# Shaping an antibody Fv against a bacterial XRE-family transcriptional regulator

Target sequence: MHDYDIRSKIGLRIKELRAERGVSQEEFANLIGMSRSYFGEVETGKRNVAAVNLEKIAKGLGVSLAEFFDSEFFGE

Starting Fv: VH: QVQLQESGPGLVEPSGTLSLTCAVSGGSIGSIQLYTWVRQTPGTGLEWIGEIFRAPVTYYNPSLKSRVTISVDKSKNQFSLKLSSVIAADTAAYYCARTELTGYSLAYWGQGTLVTVSS VL: DIQMTQSPSSLSASVGDRVSITCRASQNISDFLNWYQQKPGKAPKLLINARGENSSGVPSRVSGSGSGTDFTLTISSLQSEDFATYYCQQTFFEPQTFGQGTKVEIK

In silico complex, binder last:
Amino acid sequence: MHDYDIRSKIGLRIKELRAERGVSQEEFANLIGMSRSYFGEVETGKRNVAAVNLEKIAKGLGVSLAEFFDSEFFGE
Amino acid sequence: QVQLQESGPGLVEPSGTLSLTCAVSGGSIGSIQLYTWVRQTPGTGLEWIGEIFRAPVTYYNPSLKSRVTISVDKSKNQFSLKLSSVIAADTAAYYCARTELTGYSLAYWGQGTLVTVSS
Amino acid sequence: DIQMTQSPSSLSASVGDRVSITCRASQNISDFLNWYQQKPGKAPKLLINARGENSSGVPSRVSGSGSGTDFTLTISSLQSEDFATYYCQQTFFEPQTFGQGTKVEIK
């Protein structure tokens, strides 16, 4: 289906941080005012998330963008 | 090649705790892998219980979240399932599996173990 | 939760027949659908991943198609080893959910 590319890495990071907060996909999407379908596409890596929406997600997760990308998912 | 094997008691009393362990061989339980528990009840099919991405990051089926704990013992290369306050409906075959990071397919499965909640 | 509805629940077929099993999702799940085969007393076995790729050792007579809400597993020429129960699984929304299964029997 899907390459393990930057979109997938972003999705996995979101899934990881969301799980640390103990919130479901639906609860989190509602919290940040994002449709469940759009958030699902982002979290699964299907959607190339826009920077503004990524910032909204990071804020909802309680992390800065720097903290969001501080993960082995984005290392070489 | 990665192999998974479930172990634990096959009979649990109502209100007790179901406790299973999955031994992983041919690969290391690392920080970037998804290990999953699935169950299959007689006549109903398959149900995803939850998974552990890396210790302690876990994801649980909301229907079971209040009763389920999935954990990892890295020194033994094992992950575990505990389901508390069991009832007859928890009688099922329990499988451990490893989930691929893209697409989330369950590419590797244990043989499964039947757990019966008596009475 | 996303309800996955398989059709038919069972079917009878002969060696050499072409069979199709459908899986319908209650909401759009993009292309995040996996197919599994299960024989009695054994664990499920991955047949086709969400990329539409056959898993190792799965013959080309088994194929998957569809996206969105409607998905189909096709076995173009049934063989004796294909008599089993088949499950679809969506992985787009949490919790991941499976269809109720389709039993393919010899007749």

The site is mostly helical. The heavy chain covers target Y4, L12 and F73 and their charged neighbours K15, E16 and E72. The light chain meets target R18, Q25 and the stretch from R36 to K46. Numbering runs sequentially along each chain.

All structures and outcomes here come from computational prediction of the interface, not from measurement. Each round starts from the best design so far, and its swaps are kept only if the variant ranks better.

## Charged edges of the site

Round 1 tries heavy-chain S31->E + G103->D. S31 hydrogen-bonds to target E72, while G103 has no steady partner. The variant ranks worse, and no reliable pose emerges. Repulsion between the new glutamate and target E72 may contribute.

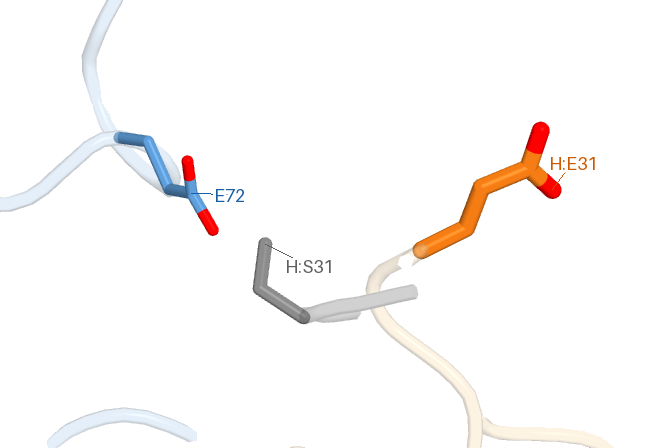
Heavy-chain S31->E is overlaid on the earlier pose beside target E72, with the old side chain gray, the new one orange and the target blue. In every panel, a dashed line is a polar contact in that particular model; some don't hold up in repeat predictions, and the text doesn't count them.

Round 2 makes light-chain A50->Y + R51->W + E94->Q. A50 has no lasting contact, R51 rests on target H2, and E94 salt-bridges target R18 and hydrogen-bonds to target Q25 and R36. This design ranks worse. Its placement is uncertain, possibly because glutamine cannot supply the salt bridge.

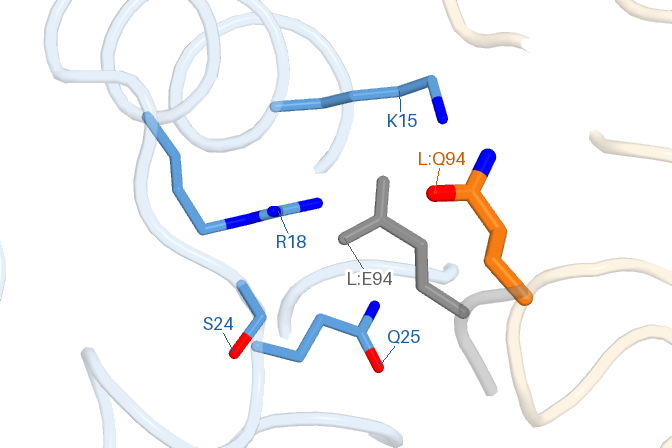
Light-chain E94->Q is shown with target K15, R18, S24 and Q25.

Round 3 combines heavy-chain R54->N + light-chain F32->N + E94->D. R54 pairs with target E16 and E72 but lies near the positive target R13. F32 packs against target T44 and K46, and E94 holds target R18.

The result ranks far better and becomes the best design so far. N54 touches target F73, N32 keeps target T44, and D94 retains the salt bridge despite nearing target E43. Heavy-chain L34 and F53 also gain contact with target L12. Relief of the arginine repulsion or a snugger fit may help, but no swap is isolated.

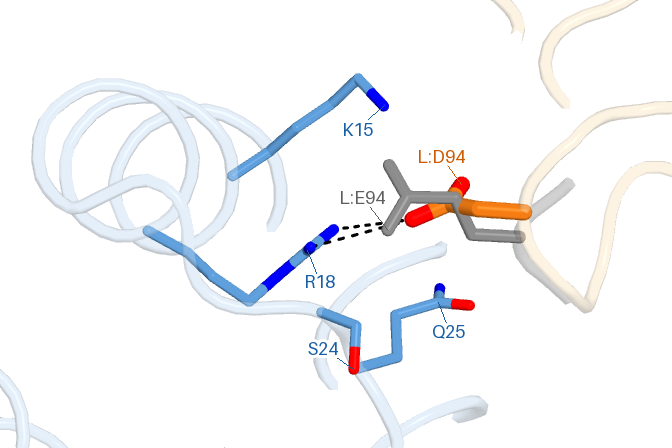
Light-chain E94->D is shown with target K15, R18, S24 and Q25.

## The centre and the loop at target K46

Round 4 tests heavy-chain F53->N + T102->M + light-chain A50->Y + F93->W. F53 covers target L12, K15 and E16, T102 grazes target Y4, A50 is unengaged, and F93 leans on target R36. The ranking is about the same, so the swaps are dropped.

N53 hydrogen-bonds to target E16, M102 reaches target Y4, S8 and K9, Y50 meets target K46, and W93 adds target Q25. Lost contacts at heavy-chain positions 34, 53 and 101 may cancel these gains.

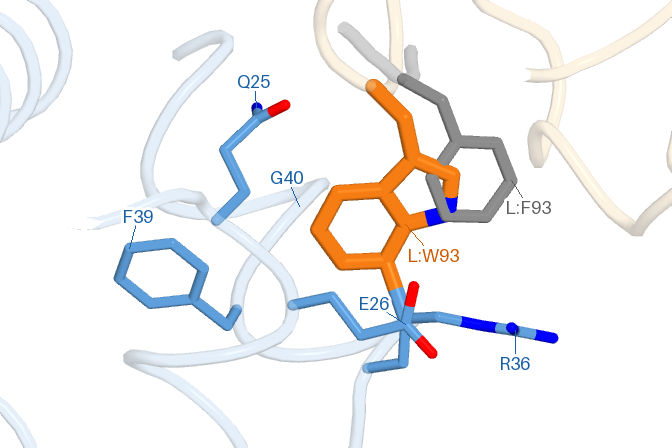
Light-chain F93->W appears among target Q25, R36, F39 and G40.

Round 5 makes light-chain D31->Q + D94->S, replacing the salt-bridge partners of target K46 and R18, respectively. It ranks far worse, with no dependable pose. Both replacements are neutral, suggesting that at least one of these charge pairs matters.

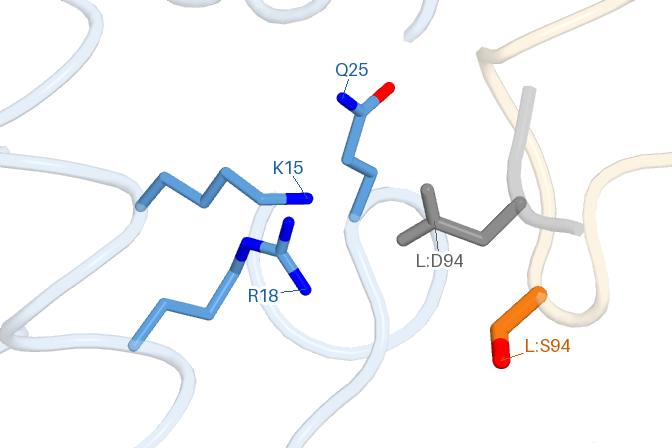
Light-chain D94->S appears with target K15, R18 and Q25.

Round 6 tries heavy-chain Y104->Q + light-chain F93->Y. Y104 lies against target K15 and T44 and hydrogen-bonds to the backbone of target E43, while F93 contacts target R36. The pair ranks far worse and cannot be placed confidently. Glutamine may be a poor substitute for tyrosine's broad ring.

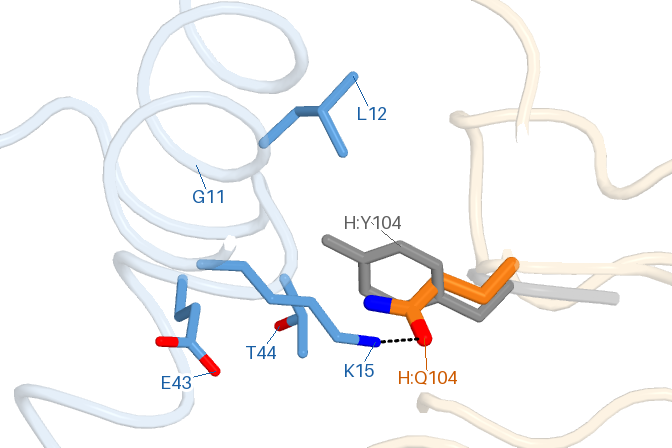
Heavy-chain Y104->Q is drawn with target L12, K15, E43 and T44.

Round 7 introduces heavy-chain T102->S + light-chain D31->S. T102 brushes target Y4, and D31 salt-bridges target K46. The design ranks worse. S102 only skims target S8 and T44, and heavy-chain L101 loses its backbone hydrogen bond to target Y4. S31 hydrogen-bonds to target K46, which probably does not repay the lost charge attraction.

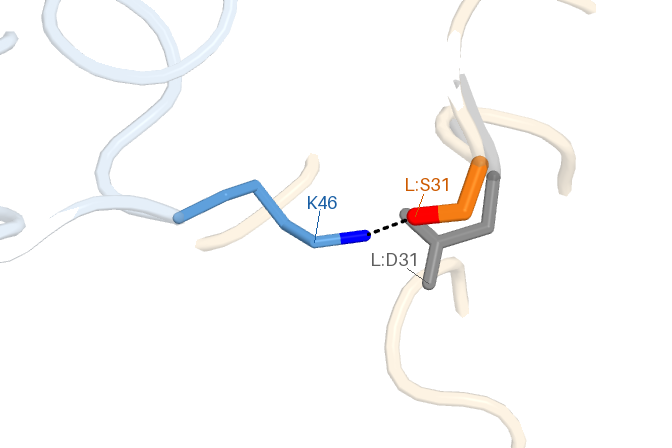
Light-chain D31->S is drawn beside target K46.

Round 8 pairs heavy-chain Y104->S + light-chain N32->A. Both old residues touch target T44, and Y104 also contacts target K15 and E43. A far worse ranking follows, with the pose unresolved. The smaller side chains plausibly leave this patch poorly covered.

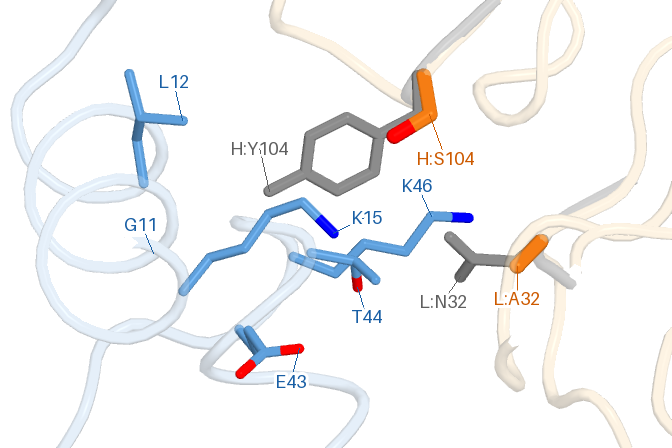
Heavy-chain Y104->S + light-chain N32->A are overlaid on the earlier pose with target K15, E43, T44 and K46.

## The aromatic patch at target Y4 and F73

Round 9 makes heavy-chain S31->I + I32->Y. S31 hydrogen-bonds to target E72, and I32 touches target Y4 and F73. The variant ranks better, and both swaps are carried forward.

I31 now rests against target E72 and F73. Y32 spans target Y4, K9 and F73 and hydrogen-bonds to that phenylalanine's backbone. Broader packing on the aromatic patch probably outweighs the hydrogen bonds lost.

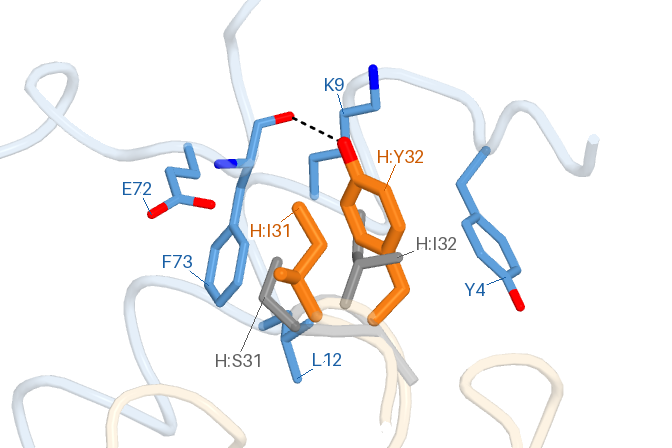
Heavy-chain S31->I + I32->Y are shown with target Y4, K9, E72 and F73.

Round 10 tests heavy-chain Y32->N + V57->K + L101->Y + light-chain Q27->Y. Y32 holds the aromatic patch, V57 touches target E16, A19 and E20, L101 covers target Y4, S8 and L12, and Q27 hydrogen-bonds to target R36. This combination ranks far worse and yields no trustworthy pose. Losing the Y32 ring is one plausible cause among several.

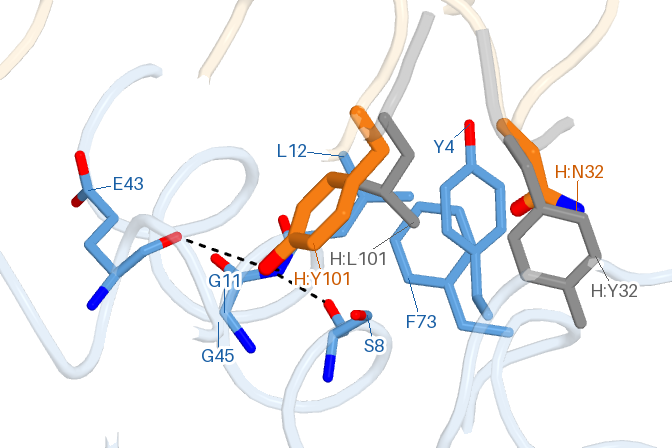
Heavy-chain Y32->N + L101->Y are shown with target Y4, S8, L12 and F73.

## The helical faces around target G40 and E16

Round 11 tries heavy-chain I31->V + light-chain F92->L. I31 contacts target E72 and F73. F92 lies over target S37, G40 and E41, with a backbone hydrogen bond to target Q25. The design ranks far worse.

Both new residues keep those contacts, so the local picture does not explain the drop. Elsewhere, packing against target E20, T44 and K46 is reduced, although new hydrogen bonds appear.

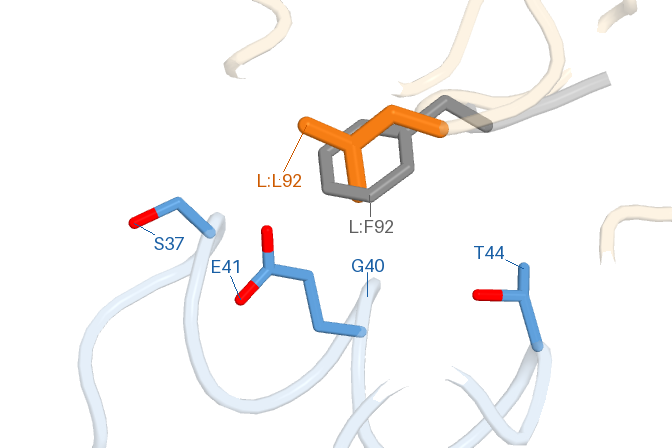
Light-chain F92->L appears with target S37, G40, E41 and T44.

Round 12 combines heavy-chain F53->V + T58->Y + Y104->H + light-chain D31->E. F53 covers target L12, K15 and E16, T58 grazes target A19, Y104 meets target K15, E43 and T44, and D31 pairs with target K46. Together they rank far worse.

V53 no longer reaches target L12, nor does heavy-chain L101, and the other new residues make only glancing contact. Thinner central packing and the missing salt bridge are likely costs.

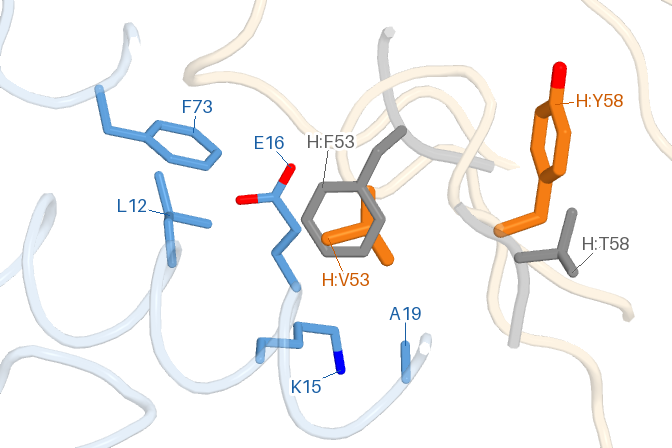
Heavy-chain F53->V + T58->Y appear with target L12, K15, E16 and A19.

Round 13 makes heavy-chain V57->T + Y59->D + L101->Y + light-chain D94->E. V57 touches target E16, A19 and E20, Y59 rests on target A19, L101 covers target Y4, S8 and L12, and D94 holds target R18 and Q25. The variant ranks far worse.

D59 and E94 both gain salt bridges to target K15, Y101 keeps the leucine's partners, and T57 retains only target E16. Packing against target L12, Q25, E41 and T44 declines, which may outweigh the added charge pairs.

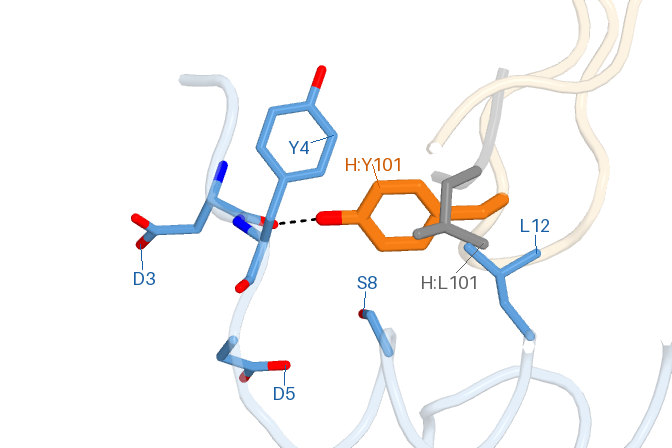
Heavy-chain L101->Y is drawn with target Y4, D5, S8 and L12.

Round 14 introduces heavy-chain V57->F + light-chain N32->H + F92->E + D94->R. In that order, the old residues contact the target around E16, K46, G40 and R18. It ranks far worse, and the Fv adopts a different pose.

F57 lands on target I32, K56, K59 and G60, H32 brushes target E26, E92 pairs with target R36, and R94 meets target N30. A positive charge facing target R18 may disfavor the original arrangement.

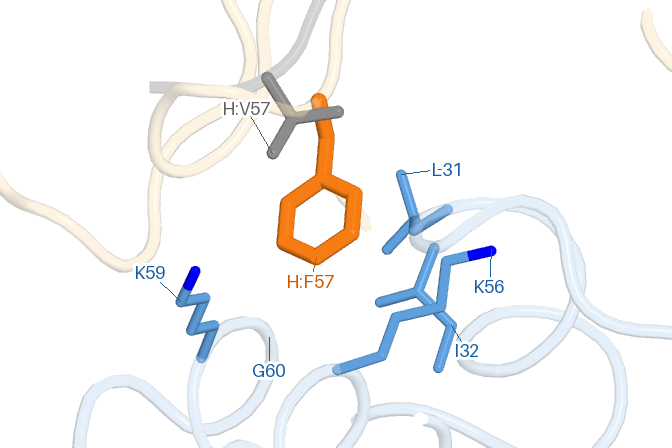
Heavy-chain V57->F is shown with target I32, K56, K59 and G60, with the old binder overlaid on the new pose.

Round 15 tests heavy-chain Q33->N + G103->I + light-chain F92->L. Q33 skims target Y4, G103 has no steady contact, and F92 covers target S37, G40 and E41. The ranking is far worse.

N33 and I103 add no contacts, while L92 keeps the packing but loses the hydrogen bond to target Q25. Replacing a flexible glycine could strain the loop, though the contacts do not settle the cause.

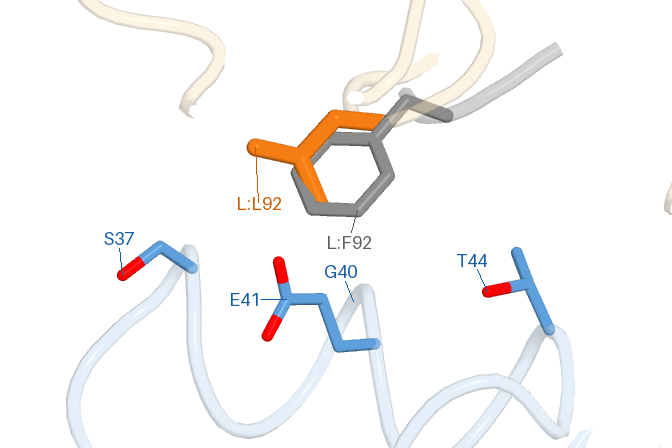
Light-chain F92->L is drawn with target S37, G40, E41 and T44.

Round 16 combines heavy-chain Y35->L + V57->T + light-chain S30->N + F92->L. Y35 has no steady target partner, V57 touches target E16, A19 and E20, S30 grazes target E41 and K46, and F92 lies across target S37, G40 and E41. This variant ranks better and is kept.

L35 stays unengaged, T57 contacts target E16, and L92 preserves the packing. N30 hydrogen-bonds to target E41, and heavy-chain F53 and N54 gain contact with target F73. These gains may offset the reduced contacts of heavy-chain Y104. Since L92 and T57 also occur in far worse designs, their value appears to depend on the accompanying swaps.

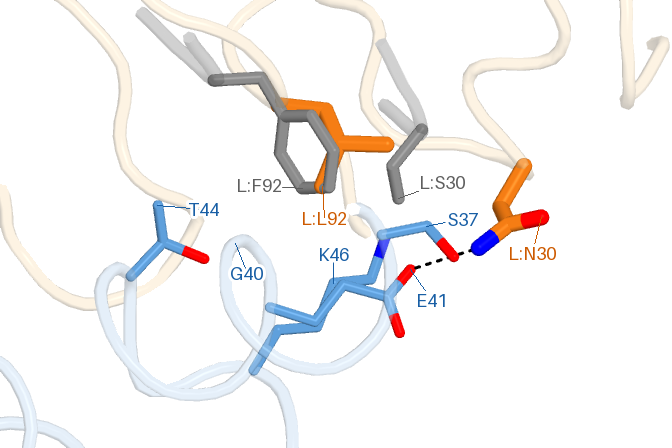
Light-chain S30->N + F92->L are shown with target S37, G40, E41 and K46.

## The whole interface

The round 16 design is the best overall and ranks far better than the start. It carries heavy-chain S31->I + I32->Y + Y35->L + R54->N + V57->T and light-chain S30->N + F32->N + F92->L + E94->D.

Final Fv: VH: QVQLQESGPGLVEPSGTLSLTCAVSGGSIGIYQLLTWVRQTPGTGLEWIGEIFNAPTTYYNPSLKSRVTISVDKSKNQFSLKLSSVIAADTAAYYCARTELTGYSLAYWGQGTLVTVSS VL: DIQMTQSPSSLSASVGDRVSITCRASQNINDNLNWYQQKPGKAPKLLINARGENSSGVPSRVSGSGSGTDFTLTISSLQSEDFATYYCQQTLFDPQTFGQGTKVEIK

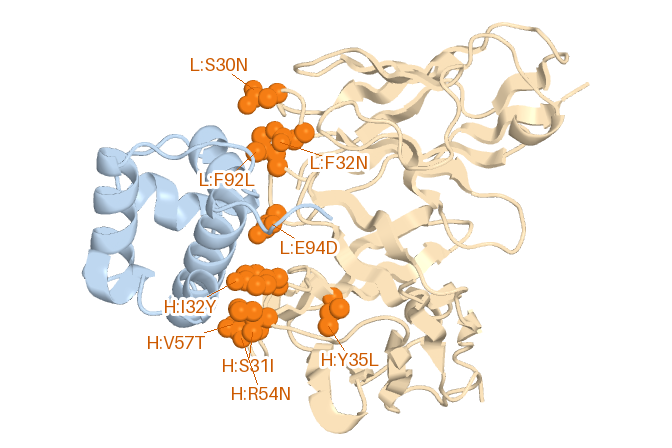
The final complex shows the target in pale blue and the binder in pale orange, with side chains changed from the start as orange spheres.

In the heavy chain, the predictions favor broad hydrophobic and aromatic packing: I31 and Y32 at target F73, F53 and L101 at target L12, and Y104 at target T44. Neutral N54 suits the edge near target E16, while E51, never swapped, pairs with target K15.

In the light chain, they favor aspartates at 31 and 94 facing target K46 and R18, asparagines at 30 and 32 near target E41, and hydrophobic side chains at 92 and 93 along the helix at target R36 to E41.

They disfavor designs that neutralize or reverse those acids, shrink heavy-chain Y104 or replace heavy-chain G103. Every swap is tested in combination, so these preferences remain inferences about predicted binding.